Engineer: What surface of the target does the binder cover?

Analyst: A largely hydrophobic helical stretch and nearby loops on a bacterial DUF1569 domain-containing protein. All structures and outcomes here are computed predictions, with no binding measurements behind them.

Engineer: The target sequence is: MKSLHHPSDREAIMNRLGRLSPDSPRKWGRMTAAEMVCHLADSFRVAMGEIPCPDRSTLGRRTLVKWLVIYAPLPIPKGKVETAPEMKATSPHQFDRDLATLKEILQRFADKSLTSEWQAHPAFGKLSGKEWSILGYKHMDHHLQQFGV

The starting 68-residue minibinder is: QLPFSADEALRIVLDEAEGISEESAERFLRIVRSSGSFASGKPFDDLSPEDRAEFTRLGTEFLRRLLA

The predicted pose of the binder on its target:
């Protein structure tokens, strides 16, 4: 499985981010490229506990859905998936600066030990650092595909 | 092994994801049970192309309904 704590997987994500522009065409959903960059940054801030986020999980989300998203070879569904407000708390300012900030946050996420304390995911509840890193890769890949990169 | 039983998964799908038929849930869970029973961690790659496509279609639909 791919993971943001694996240097080669993270490098592939960084290269794809380098192809993103504010004009990148959206394939699905309602986010602009600028909003998506801020959303990805906030998702990592939640994982690291920098943005407090309540555990809103249900039994089904903690068990079946978590397993399907993280461990099964399934893509994240395109379209109508609820996003926690804490993961979309930051508004765009300037695209190049926001993208540089995302890259810095991603590196900080990857430098955080897998065995350290990680905040619970709002939908899936408690995640290990390994699970956060696998989910982080799939989440980045999903949104990069959303904008054709 | 899966971190939940097949009966538990079926109940979750039928209770939480309205509009999914019991037949579709059972077909999906049959494939999931096959995947979770393999010690090698290769159960998905051993499925037929038809079963892999059906797993992906149903799994994506279940994710959509359960995450909505």

Does L63H+A68M strengthen the binder's hold on the target?

Analyst: No, predicted binding gets weaker, so the start remains the incumbent, our best design so far. Binder L63, in helix 4, lies against target V65, L68, V69 and P77, while the terminal A68 hydrogen-bonds through its backbone to target R61. The variant has no reliable placement. Polar histidine may suit that greasy patch poorly, but either mutation could be responsible.

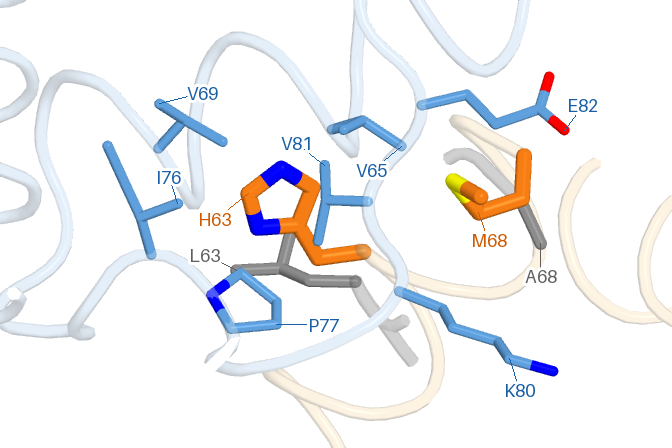
L63H+A68M near target V65, V69, P77 and E82, with old side chains gray, new ones orange and target residues blue. Dashes in these pictures mark polar contacts in a single prediction; some don't hold up in repeat predictions, and the text doesn't count them.

Engineer: What happens to binding in the P43L variant?

Analyst: It likely stays put. Neither proline nor leucine at this binder loop position keeps a contact with the target. Binder L63 loses target V65 at no apparent cost, and the incumbent stays.

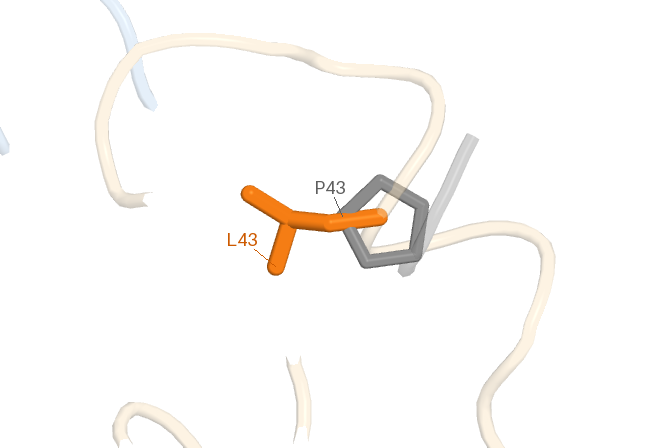
P43L, with no target residue near enough to draw.

Engineer: So if I introduce F55M+T60Y, does binding go down?

Analyst: Yes, it is predicted to drop. In helix 4, binder F55 meets target A72 and L74, and binder T60 meets target P77. The variant cannot be placed with confidence. Losing the flat ring or crowding in a tyrosine might spoil the fit; this step cannot separate them.

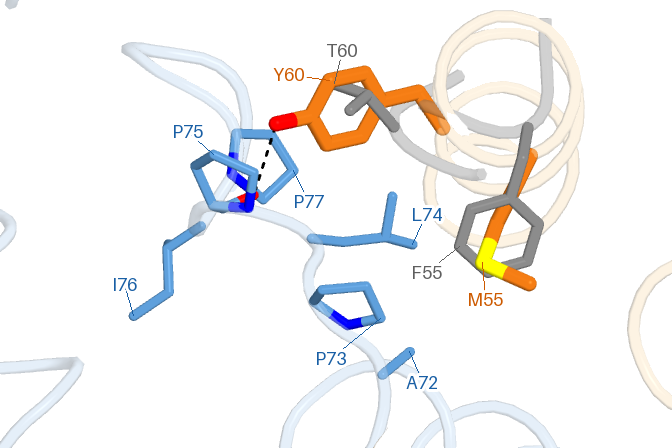
F55M+T60Y beside the target stretch from A72 to P77.

Engineer: Tell me whether L66R+L67A affects binding.

Analyst: It seems to: modelled binding weakens. Both helix 4 leucines touch target V65, and L67 also reaches target V81 and F124. Their backbones hydrogen-bond to target R61 and E82, respectively. The variant's position is uncertain, but adding a charge and shortening a side chain plausibly strips away hydrophobic cover.

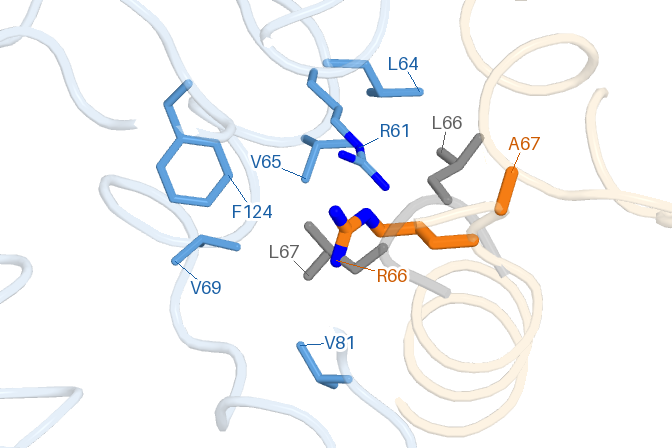
L66R+L67A laid onto the earlier pose, near target R61, V65, V81 and F124.

Engineer: Would E16R+F28N outcompete the incumbent for the target?

Analyst: No, it is expected to lose. Binder F28, in helix 2, rests on target L68, a contact the smaller, polar asparagine gives up. In helix 1, E16 grazes target T58 and G60, and arginine grazes only T58. Binder P3 and F44 gain contacts, but the backbone hydrogen bonds of binder L66 and L67 disappear, suggesting a wider shift.

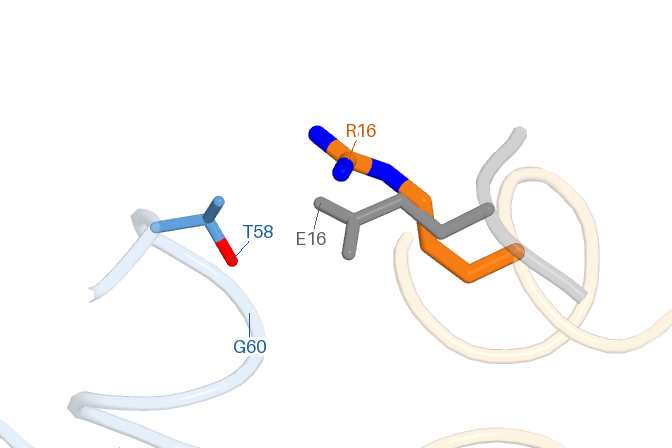
E16R beside target T58 and G60.

Engineer: Does P3D+E8V strengthen the hold?

Analyst: No, predicted binding stays roughly where it was, so neither mutation is kept. Binder loop residue P3 leans on target W67 and aspartate does not, so that contact looks dispensable here. Position 8, in helix 1, has no lasting target contact either way.

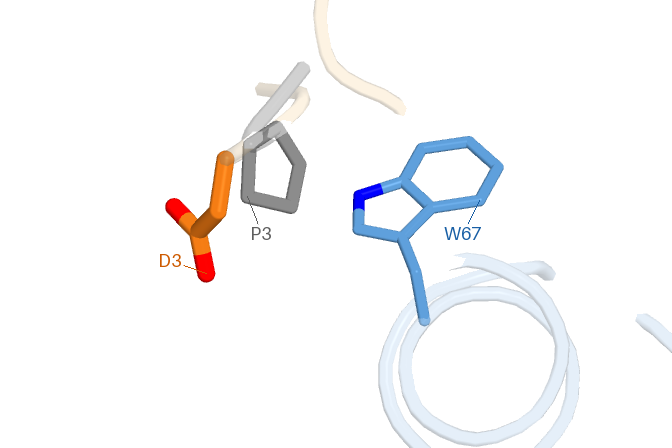
P3D beside target W67.

Engineer: What happens to binding with L2P+D15E?

Analyst: It goes up in the prediction, making this the incumbent. Binder loop position 2 touches target W67 as leucine or proline, and position 15 in helix 1 stays off the interface. Elsewhere, binder F44 gains target W67 and A72, and binder F55 gains target P73. The benefit may be indirect, and neither mutation can take sole credit.

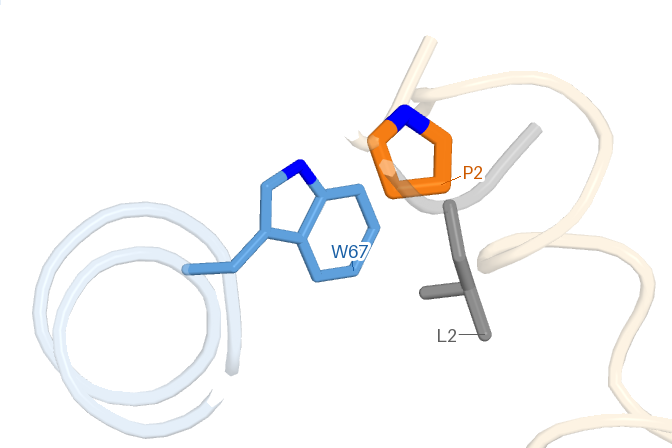
L2P beside target W67.

Engineer: So if I introduce F4I, does binding go down?

Analyst: Yes, computed binding drops. F4, in the binder's opening loop, spans target T63, L64 and W67, whereas isoleucine reaches only T63. Both are hydrophobic, so the ring's reach and broad face probably matter.

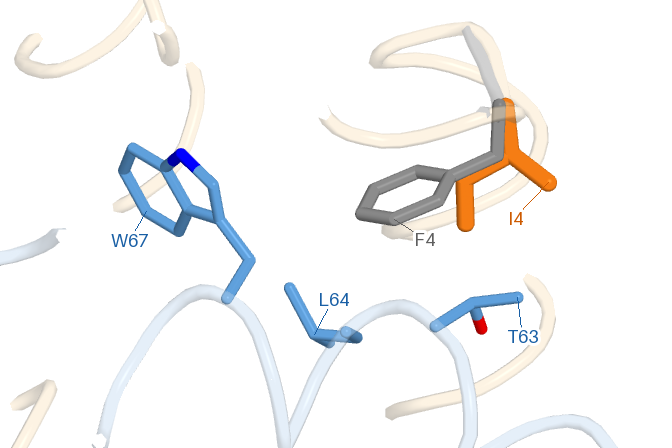
F4I with target T63, L64 and W67.

Engineer: Tell me whether F44P+L63I affects binding.

Analyst: It seems to: predicted binding improves, and both mutations join the incumbent. Binder loop residue F44 touches target W67, A72 and P73; proline keeps only A72. Binder I63 covers the same target residues as leucine: V65, L68, V69, L74 and P77. Binder L67 trades target F124 for R61, and binder F55 loses target P73. These contacts don't explain the gain, though a stiffer loop or a snugger isoleucine might.

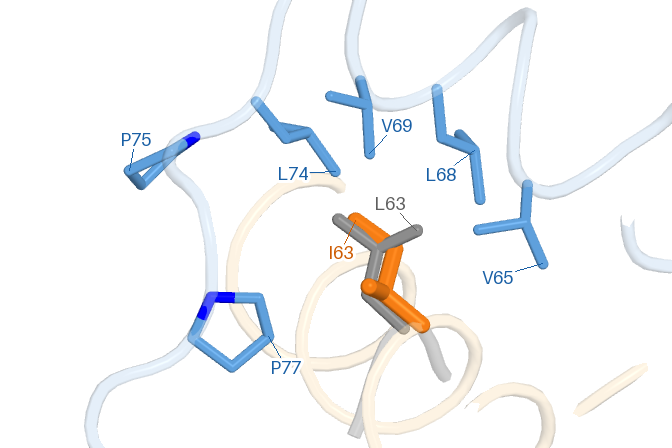
L63I among target V65, L68, V69, L74 and P77.

Engineer: Would S37G+L67F outcompete the incumbent?

Analyst: No, the prediction suggests it would lose. Binder position 37, in helix 3, only brushes target W67 either way. At binder position 67, phenylalanine keeps target V65 and V81 and adds A123 and F124, but the backbone hydrogen bond to target E82 gives way to one with R61. The ring may displace the backbone, or glycine may loosen its helix.

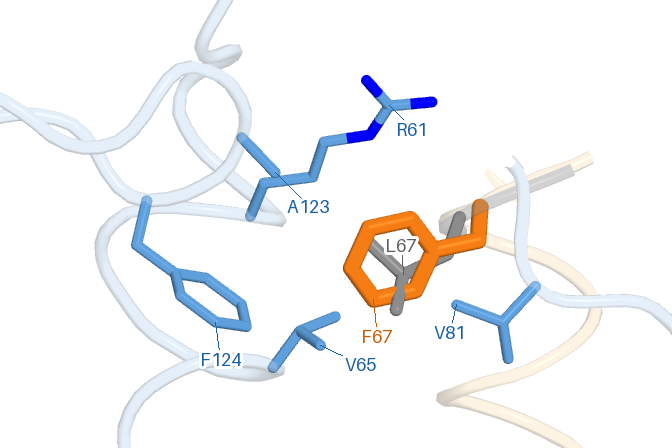
L67F with target R61, V65, V81, A123 and F124.

Engineer: Does E16R+L67F strengthen the hold?

Analyst: No, modelled binding gets weaker. In the incumbent, binder E16 hydrogen-bonds to target T58 and the backbone of G60. Arginine, a donor where glutamate is an acceptor, loses both. Binder F67 again gives up the bond to target E82. Each mutation appears in another losing pair, but neither is isolated.

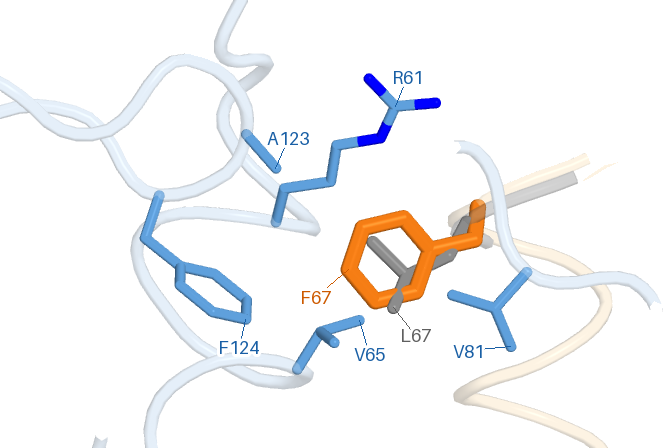
L67F beside target V65, V81, A123 and F124.

Engineer: What happens to binding with P43L on this incumbent?

Analyst: It likely goes down. Binder P43 now skims target Y71 and A72. Leucine settles against target P73, but binder F55 loses target A72 and binder I63 loses target L74. A mutation that is neutral in the starting design may now disturb helix 4's seating, perhaps because its loop neighbor is proline.

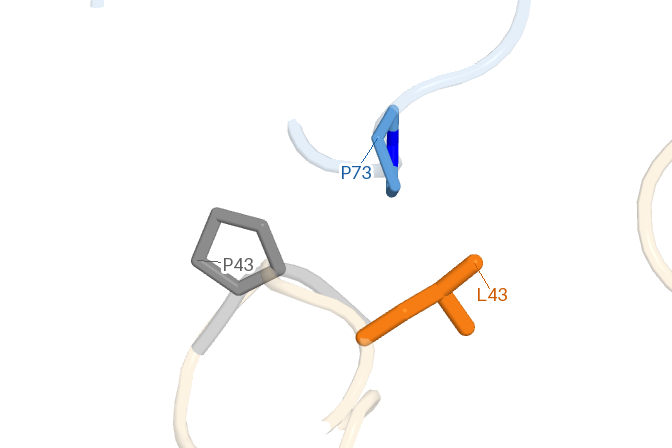
P43L near target P73, with the old binder laid onto the new pose.

Engineer: So if I introduce P43E, does binding go down?

Analyst: Yes, it drops in the prediction. Glutamate loses proline's light touch on the target. Binder F55 and I63 shed the same contacts as with leucine, and binder T60 slips from target P77 to P75, although binder F38 and F55 gain target P73. Since greasy and charged replacements both lose here, proline's backbone constraint may be what counts.

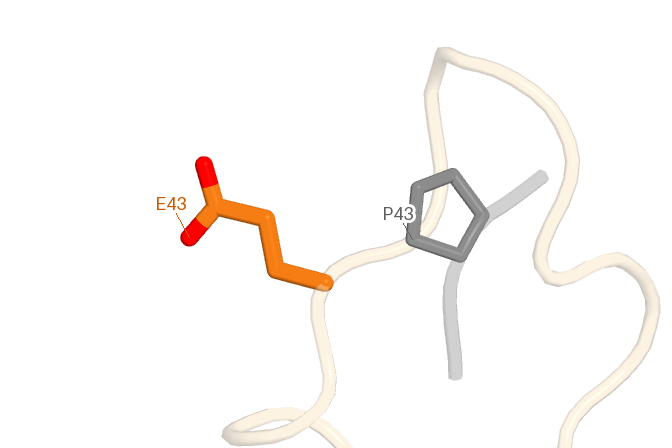
P43E, with the old binder laid onto the new pose and no target residue near enough to draw.

Engineer: Tell me whether L29R affects binding.

Analyst: It seems to: computed binding improves, and this becomes the incumbent. Neither residue at this helix 2 position holds a target contact. Binder I12 gains target L64 and binder P44 gains target W67, while binder F28 loses target L68. The helices may settle differently, but no direct contact explains the result.

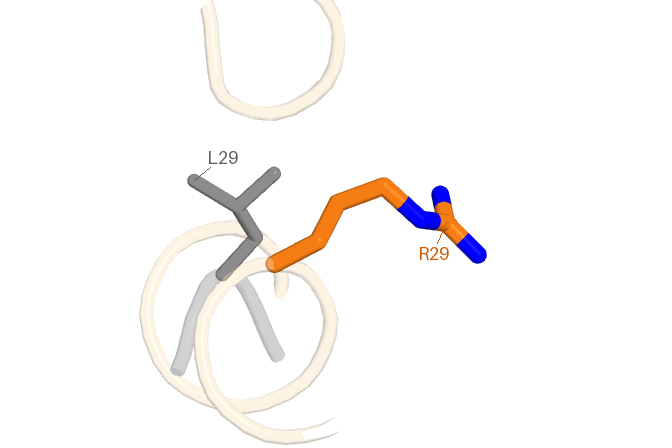
L29R, with no target residue within drawing range.

Engineer: Would I12L+F55W outcompete the incumbent?

Analyst: No, it is predicted to lose by a wide margin. Binder F55 now spans target W67, L68, A72 and L74; tryptophan retains only A72 and L74. In helix 1, leucine at position 12 keeps target G60 but exchanges L64 for L59. Binder P3 and P44 also lose target W67, despite new contacts from binder F38 and P43. The larger ring may fit badly, though I12L could contribute.

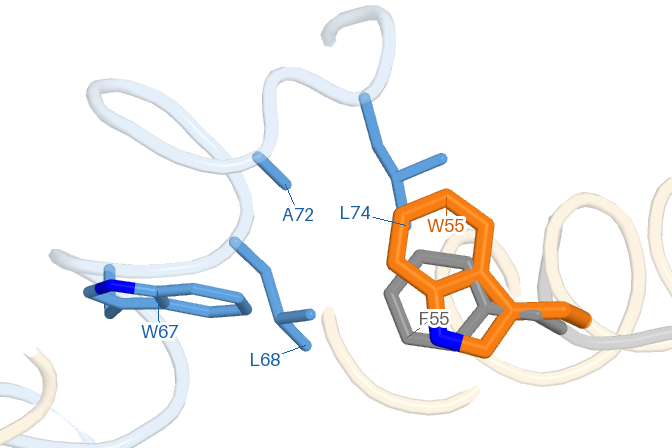
F55W with target W67, L68, A72 and L74.

Engineer: Does A9V+L66G strengthen the hold?

Analyst: No, predicted binding gets far weaker. Binder A9, in helix 1, just grazes target L64, while valine presses on target L59 and T63. Glycine at binder position 66 loses both target V65 and the backbone bond to target R61. Binder P3 loses target W67, and binder L67 loses target R61. Glycine may fray helix 4, or valine may nudge the binder aside.

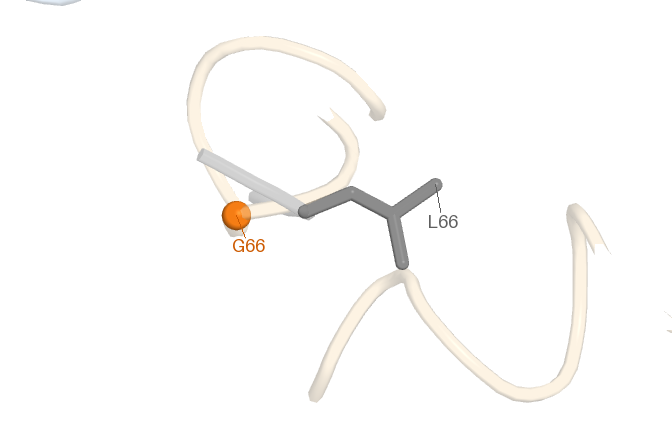
L66G, with the old binder laid onto the new pose and no target residue close enough to show.

Engineer: Which design comes out best overall?

Analyst: The one carrying L2P+D15E+L29R+F44P+L63I, predicted to bind far better than the start, with a confidently modelled interface. Its sequence is: QPPFSADEALRIVLEEAEGISEESAERFRRIVRSSGSFASGKPPDDLSPEDRAEFTRLGTEFIRRLLA

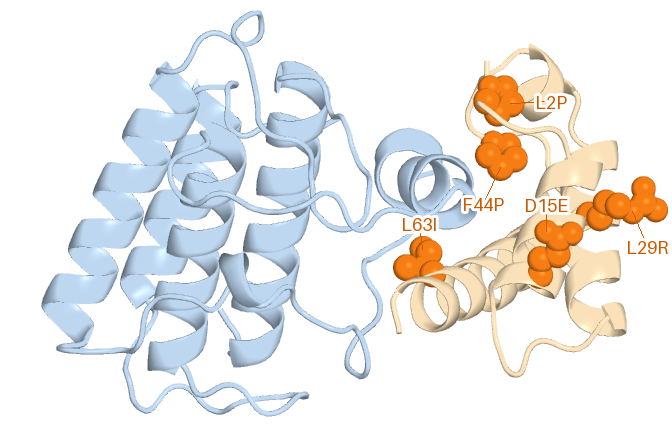
The final complex, with the target pale blue, the binder pale orange and side chains that differ from the start as orange spheres.

Engineer: What does this target want from a binder?

Analyst: The predictions favor closely fitted hydrophobic side chains. Binder F4 supplies a ring across target T63, L64 and W67, and binder F55 another across target W67, L68, A72 and L74. Aliphatic binder residues I63, L66 and L67 gather around target V65, while binder I12 covers target G60 and L64. Modest threonines at binder positions 56 and 60 meet target L74 and P77, and binder E16 offers a hydrogen-bond acceptor to target T58 and G60.

They also favor keeping proline at binder position 43 once P44 and I63 are present, and arginine at 29, though it makes no steady contact. They argue against replacing the ring at binder position 4 with isoleucine. Less certainly, because those mutations come in pairs, they disfavor polar residues at 28 and 63, arginine at 16, bulkier rings at 55, 60 or 67, and giving up the leucines at 66 and 67. Added contacts alone are no guarantee of better predicted binding.